Scientist: The target is a bacterial peptidoglycan binding-like domain-containing protein: MKEDGLAGEVTRAKLNNAYNTRSSAKVNNSWVARLQAACNAQGFSNQTVDGIAGKNTLAGCPTCRIGARGDITKLIQERLNNLGYDCGSVDGIFGGKTETAVKACQEAHELQADGVVGQNTWRVLLGL

The starting minibinder is: SELSPEEQKLFKQAEKIEAEYYDAMKAAADSGDEKAIEAVTRAMFKRVRAVIPDSKKARKEFVRYMGGPGKEYLQ

Predicted starting complex, target first:
């Protein structure tokens, strides 16, 4: 007799793992489009808002660190939470929890864990 | 489009200034008090502006490397 009911927990673990792998490896196109628009709106770039992360998107991303605030910071927090690095609430204020989450992400990707979202960390967040 | 070695040296000086404000900035950010964050940011960027390169291109690259609040203080 097939245990289709038992597949719920095992299947959830497999689905959660596939979801987490997808989240850690690939970036959501709508998230990229929101980032491109925010970088344009804040004057850091003038790029096509197409949801496709490339060299122009990376080059348009400003360095973000403790004290940063606004839509780009919200997008960093959303992406880090999605990747499993808990920032707490997505409040658009780069505080100590966001810094700790950035350091964890950096360490997991063999970057200098300085808590500063620079170009190397942006490559990770962009899935590049 | 990259910073020259001279510009990189000046950005290092600016990063040292930011480091001096780290504790104050972290306390302000953790409180969620946007007025406190603005006050620390304004004080820090007043000093940082004294060391940034004065060319238009370098100022744009500087804001990109120093990050978020810099745009607010270039208006």

Colleague: All structures and binding outcomes here are computed predictions, not measurements.

Scientist: The first step is Tyr22Gln + Arg64Gly. Binder Tyr22 touches the target's Ile66 and hydrogen-bonds to Glu99, while binder Arg64 bonds to the target backbone at Phe44, Ala59 and Thr63. What happens?

Colleague: By the model, binding becomes far less likely, with no reliable placement on the target. Two attachment points change together, so the blame can't be divided. The starting design remains our reference.

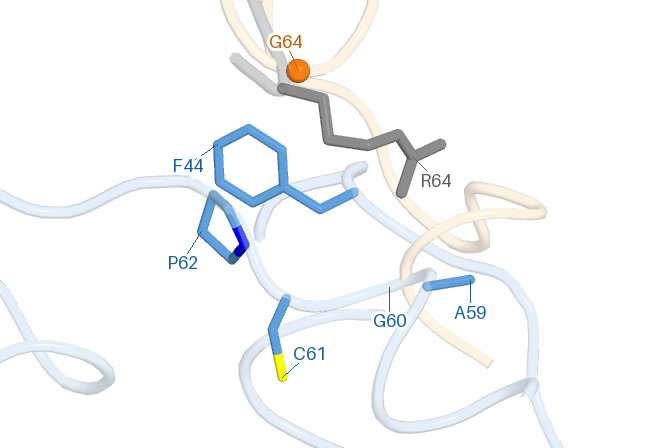
Arg64Gly near target Phe44 and Ala59, with old side chains gray, new ones orange and target residues blue. Only one of the repeated predictions is pictured each time, with dashes for its possible hydrogen bonds; the text follows the consensus of the predictions, so the two can differ.

Scientist: What about Glu18Tyr + Arg64Met? Binder Glu18 has a salt bridge to target Arg65.

Colleague: This pair is more likely to bind, by the model, and becomes the reference. Tyr18 lies against target Arg65, as aromatic rings often do with arginine. Met64 rests on target Phe44, Gly60 and Pro62 and keeps the Thr63 backbone bond. Either could be responsible.

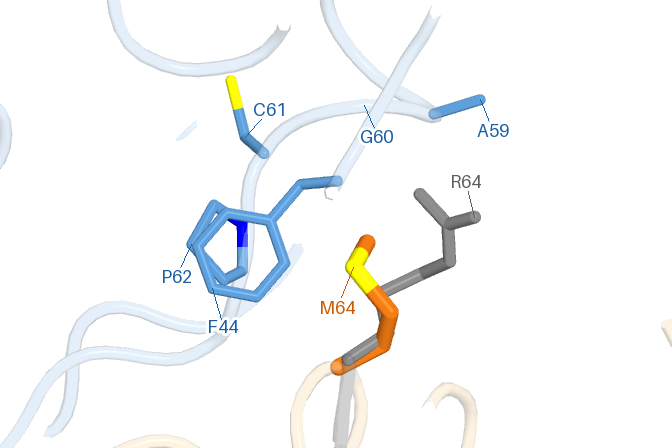
Arg64Met beside target Phe44, Gly60 and Pro62.

Scientist: And Tyr18Met + Ile37Met? Binder Tyr18 leans on target Arg65, and Ile37 on target Arg69 and Ile93.

Colleague: The model makes binding much less likely and finds no convincing pose. Flexible methionines may replace the ring and the branched side chain poorly, though neither is tested alone.

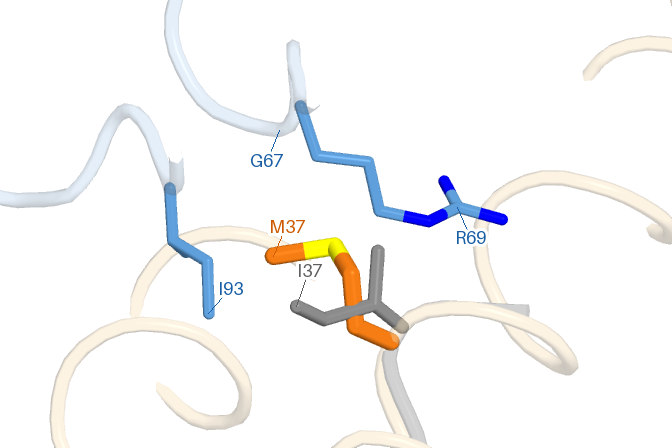
Ile37Met near target Arg69 and Ile93.

Scientist: Suppose we make Tyr22Leu alone, where the tyrosine meets target Ile66 and Glu99?

Colleague: That is less likely to bind, by the model. Leucine still touches Ile66 but cannot hydrogen-bond to Glu99, which suggests hydrophobic contact is only part of this position's job.

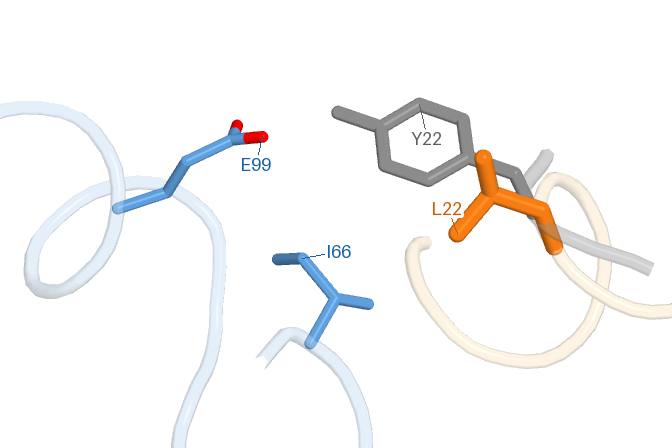
Tyr22Leu beside target Ile66 and Glu99.

Scientist: Next is Ala29Leu, in the binder's first helix. The alanine only grazes target Gly67 and Ile93 through Gly95.

Colleague: Binding is more likely in the model, so this is the new reference. Leu29 reaches target Ile66, Ile93 and Gly95, probably filling space beside a nonpolar patch, although binder Ile37 loses Ile93.

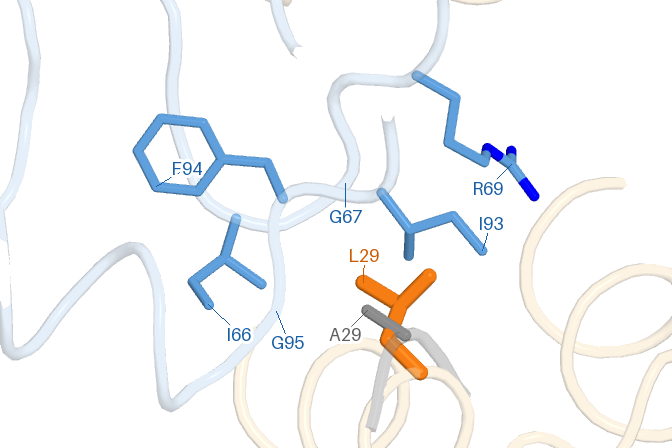
Ala29Leu among target Ile66, Ile93 and Gly95.

Scientist: How about Met64Phe + Gly67Met? Binder Met64 touches target Phe44 and Pro62, and both old residues make backbone bonds to target Thr63.

Colleague: Predicted binding is far less likely, and no dependable pose emerges. Added bulk might keep the two backbones apart.

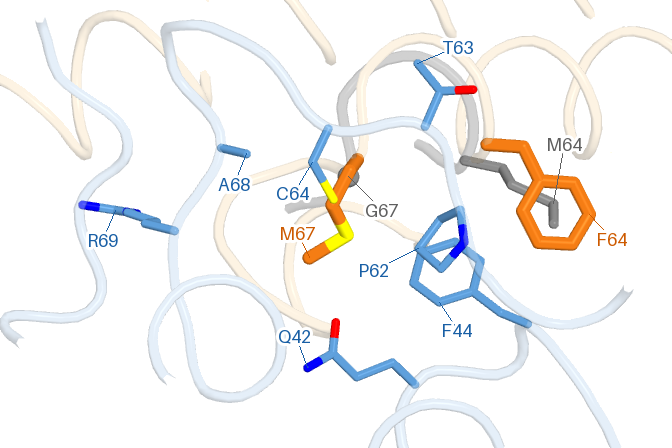
Met64Phe + Gly67Met around target Phe44, Pro62 and Thr63.

Scientist: Take Tyr22Ala + Lys26Arg. Both binder residues touch target Ile66 and engage Glu99, the lysine through a salt bridge.

Colleague: By the model, this is much less likely to bind. Arg26 preserves the lysine's contacts, but Ala22 has no lasting partner. The binder shifts, losing hydrogen bonds from its Tyr18, Asp30 and Thr41. The missing tyrosine is the likelier cause.

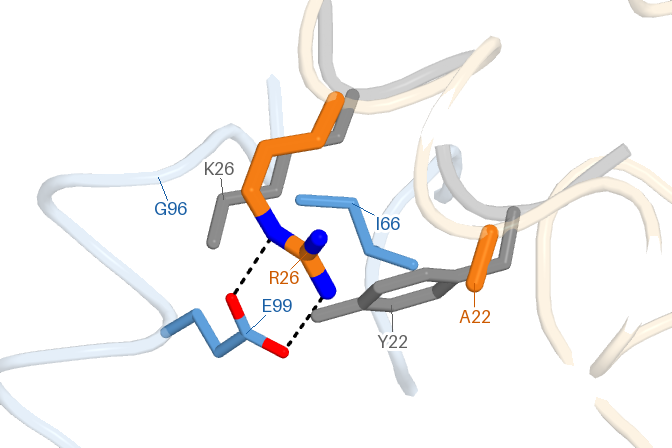
Tyr22Ala + Lys26Arg near target Ile66 and Glu99.

Scientist: What of Leu29Glu + Ile37Leu? Binder Leu29 sits on target Ile66, Ile93 and Gly95, while Ile37 now just brushes target Arg69.

Colleague: The chance of binding falls sharply in the model, which cannot place the binder with confidence. A charge against that nonpolar patch is plausibly costly, but Leu37 may contribute.

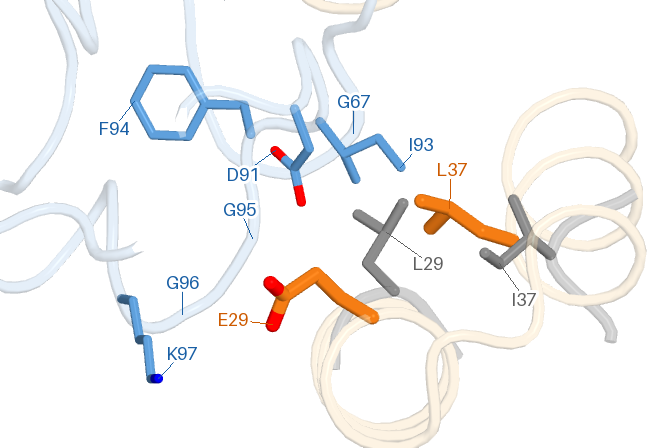
Leu29Glu + Ile37Leu near target Ile93 and Gly95.

Scientist: And Gly67Leu by itself? This binder loop glycine bonds backbone to backbone with target Thr63.

Colleague: It is far less likely to bind, by the model. Leu67 hardly reaches Thr63, and neighboring contacts rearrange, with binder Tyr65 losing its backbone bond to target Arg65. The loop probably needs glycine's small size or unusual backbone angles.

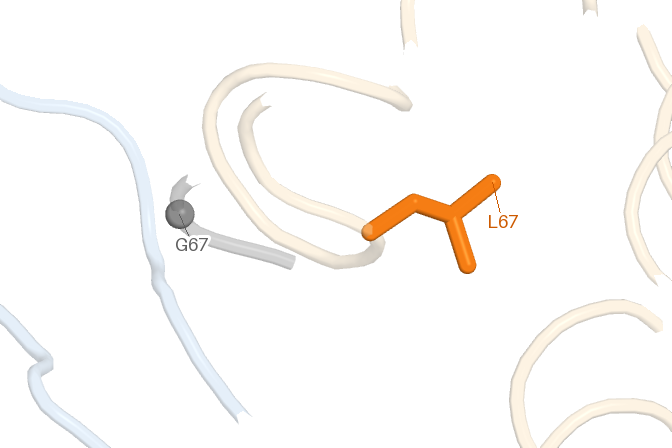
The binder's Gly67Leu substitution in close-up.

Scientist: Then Met64Arg restores the original residue, replacing the methionine on target Phe44 and Pro62.

Colleague: The model finds this more likely to bind, and it becomes the reference. Arg64 keeps those contacts and the Thr63 bond, adding hydrogen bonds to the target backbone at Phe44, Ala59 and Cys61. Its charged tip suits exposed carbonyl oxygens, and the result suggests Tyr18 drove the second step's gain.

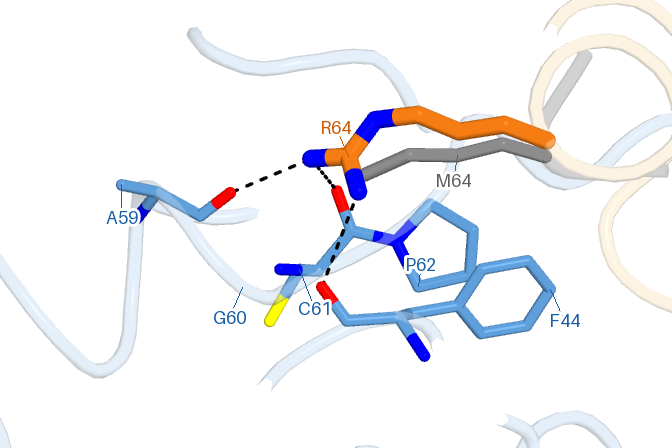
Met64Arg beside target Phe44, Ala59 and Cys61.

Scientist: What does Lys26Arg do alone, given the lysine's contacts with target Ile66 and Glu99?

Colleague: Binding is about as likely as before, by the model, so Lys26 stays. Arginine retains both contacts and also touches target Gly96. Either positive residue seems adequate, which further implicates Ala22 in the earlier pair.

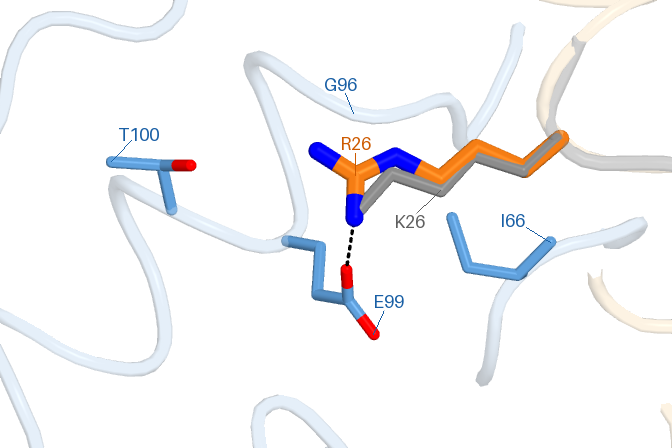
Lys26Arg near target Ile66, Gly96 and Glu99.

Scientist: And Tyr22Lys, at the tyrosine that touches target Ile66 and bonds to Glu99?

Colleague: The predicted likelihood of binding hardly moves, and Tyr22 stays. Lysine lays its carbon chain on Ile66 and forms a salt bridge with Glu99, though binder Leu29 loses Ile66. Unlike leucine, it apparently covers both of tyrosine's jobs.

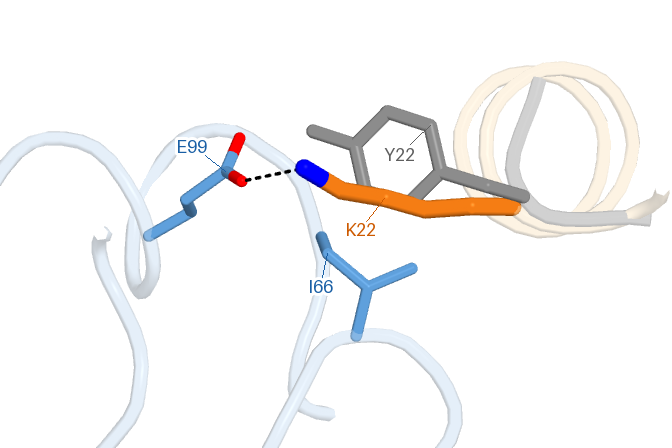
Tyr22Lys beside target Ile66 and Glu99.

Scientist: Consider Arg64Met + Met66His. Binder Arg64 holds the target backbone around Phe44 and Ala59, and Met66 rests on target Gly67.

Colleague: By the model, that is far less likely to bind. Met64 gives up arginine's side-chain hydrogen bonds, and His66 only skims target Thr63 and Arg65. The drop exceeds the earlier gap between Met64 and Arg64, so histidine probably adds to it.

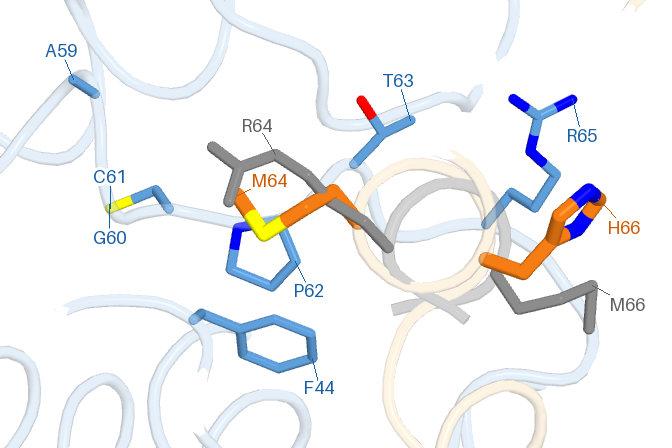
Arg64Met + Met66His near target Phe44, Thr63 and Arg65.

Scientist: What about Asp54Asn, in a binder loop with no persistent target contact?

Colleague: It is neither more nor less likely to bind, by the model, and isn't kept. Asparagine also stays clear of the target, so this charge seems unimportant.

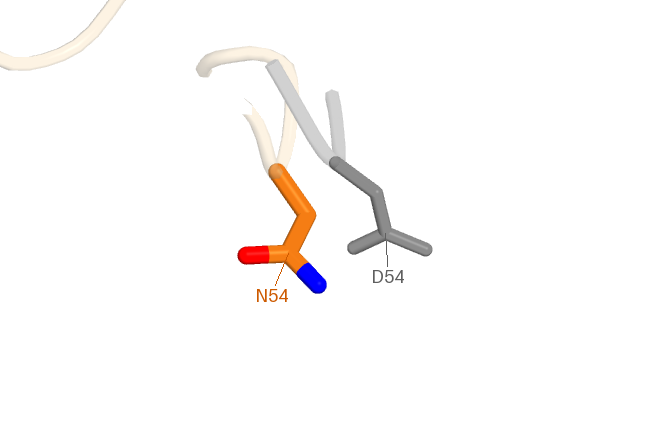
The binder's Asp54Asn substitution in close-up.

Scientist: Now Met66Glu + Gly67Ser. Binder Met66 lies on target Gly67, and the binder's own Gly67 bonds to target Thr63.

Colleague: Binding becomes much less likely in the model, with no trustworthy pose. Glutamate puts charge where a nonpolar side chain sat, and serine may hinder the loop. Their effects can't be separated.

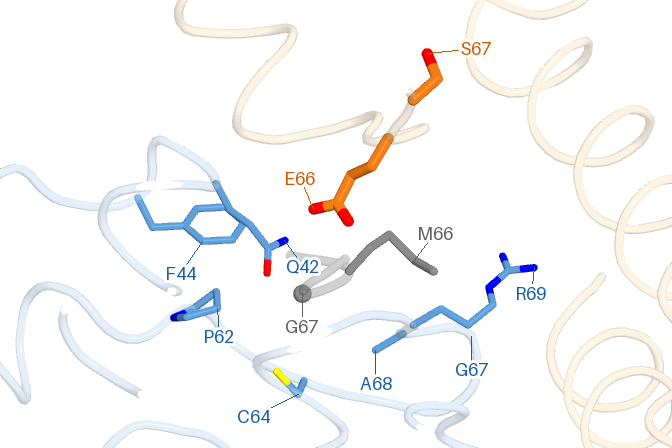
Met66Glu + Gly67Ser near target Pro62, Gly67 and Ala68.

Scientist: And Pro53Lys + Pro69Ala? Binder Pro53 has no regular target partner, while Pro69 touches target Ala68 and Arg69.

Colleague: This is more likely to bind, by the model, and takes over as the reference. Lys53 makes no lasting contact and Ala69 only faint ones. Elsewhere, binder Tyr22, Met66 and Lys71 gain contacts with target Glu99, Arg65 and Gln42 respectively, while Thr41 and Val63 lose theirs. Removing prolines may let the loops settle, but the contacts don't clearly explain the gain.

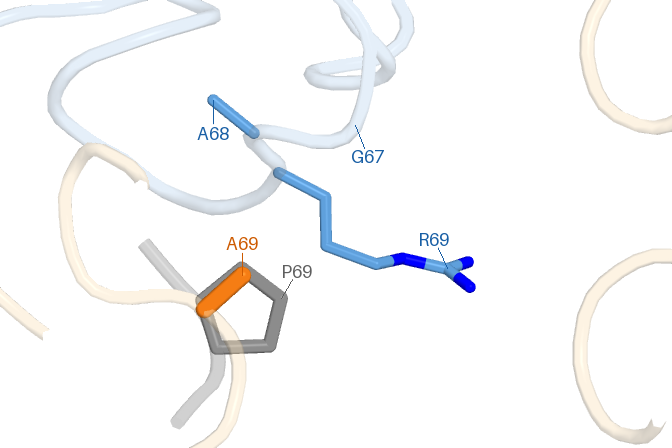
Pro69Ala beside target Gly67, Ala68 and Arg69.

Scientist: How does Tyr65Met + Ala69Gln fare? Binder Tyr65 lies against target Arg65 and bonds to it through its backbone, while Ala69 scarcely meets target Gly67 through Arg69.

Colleague: The model rates binding far less likely. Met65 touches target Arg65 without the hydrogen bond, and Gln69 meets target Arg69. Binder Arg64 loses its Phe44 bond, so either substitution may be unsettling this stretch.

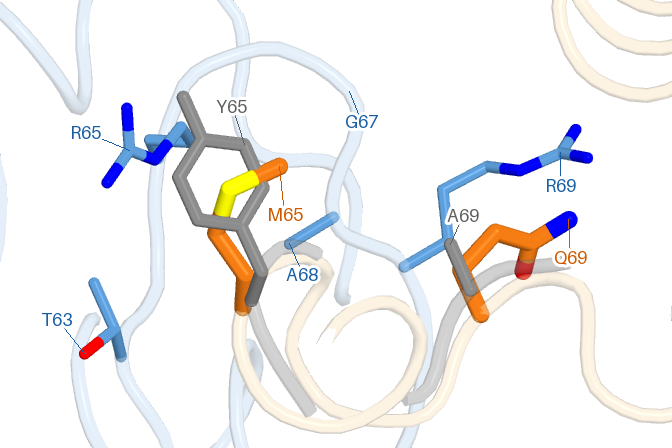
Tyr65Met + Ala69Gln near target Arg65 and Arg69.

Scientist: And Tyr65Ala + Met66Phe? Both binder residues touch target Arg65, and Met66 also covers target Gly67.

Colleague: Much less likely to bind, by the model. Phe66 keeps methionine's contacts, while Ala65 retains the backbone bond but loses the packing. Binder Arg64 again loses its Phe44 bond. Removing Tyr65 is the common thread, though it is never isolated.

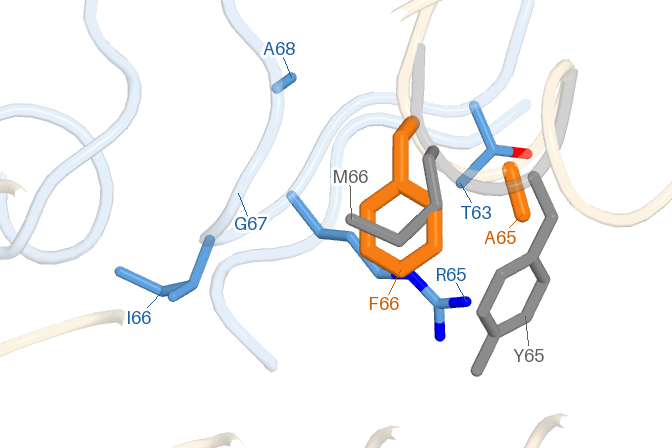
Tyr65Ala + Met66Phe near target Arg65 and Gly67.

Scientist: Which design comes out best overall?

Colleague: The one carrying Glu18Tyr + Ala29Leu + Pro53Lys + Pro69Ala. By the model, it is far more likely to bind than the start, with a confidently predicted interface. Its sequence is: SELSPEEQKLFKQAEKIYAEYYDAMKAALDSGDEKAIEAVTRAMFKRVRAVIKDSKKARKEFVRYMGGAGKEYLQ

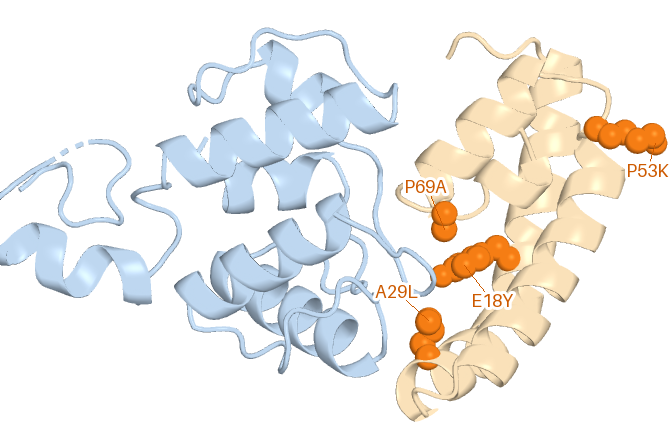
The final complex, with the target pale blue, the binder pale orange and side chains differing from the start as orange spheres.

Scientist: So what does this target want from a binder?

Colleague: The predictions favor two gripping regions. On the binder's first helix, they favor tyrosine at 18 against target Arg65, and leucine at 29 near Gly95. Position 22 needs to touch target Ile66 and bond to Glu99, as tyrosine or lysine can, and 26 suits lysine or arginine. Binder Met25 and Asp30 complete that face, though neither is varied.

Around the end of the third helix, they favor arginine at 64 for the target's backbone carbonyls, and glycine at 67 for the bond to target Thr63. Binder Tyr65 and Met66 look worth keeping, and replacing the prolines at 53 and 69 helps as a pair. The predictions argue against a purely nonpolar residue at 22 and bulk at 67 and, on evidence from paired substitutions only, against negative charge at 29 or 66.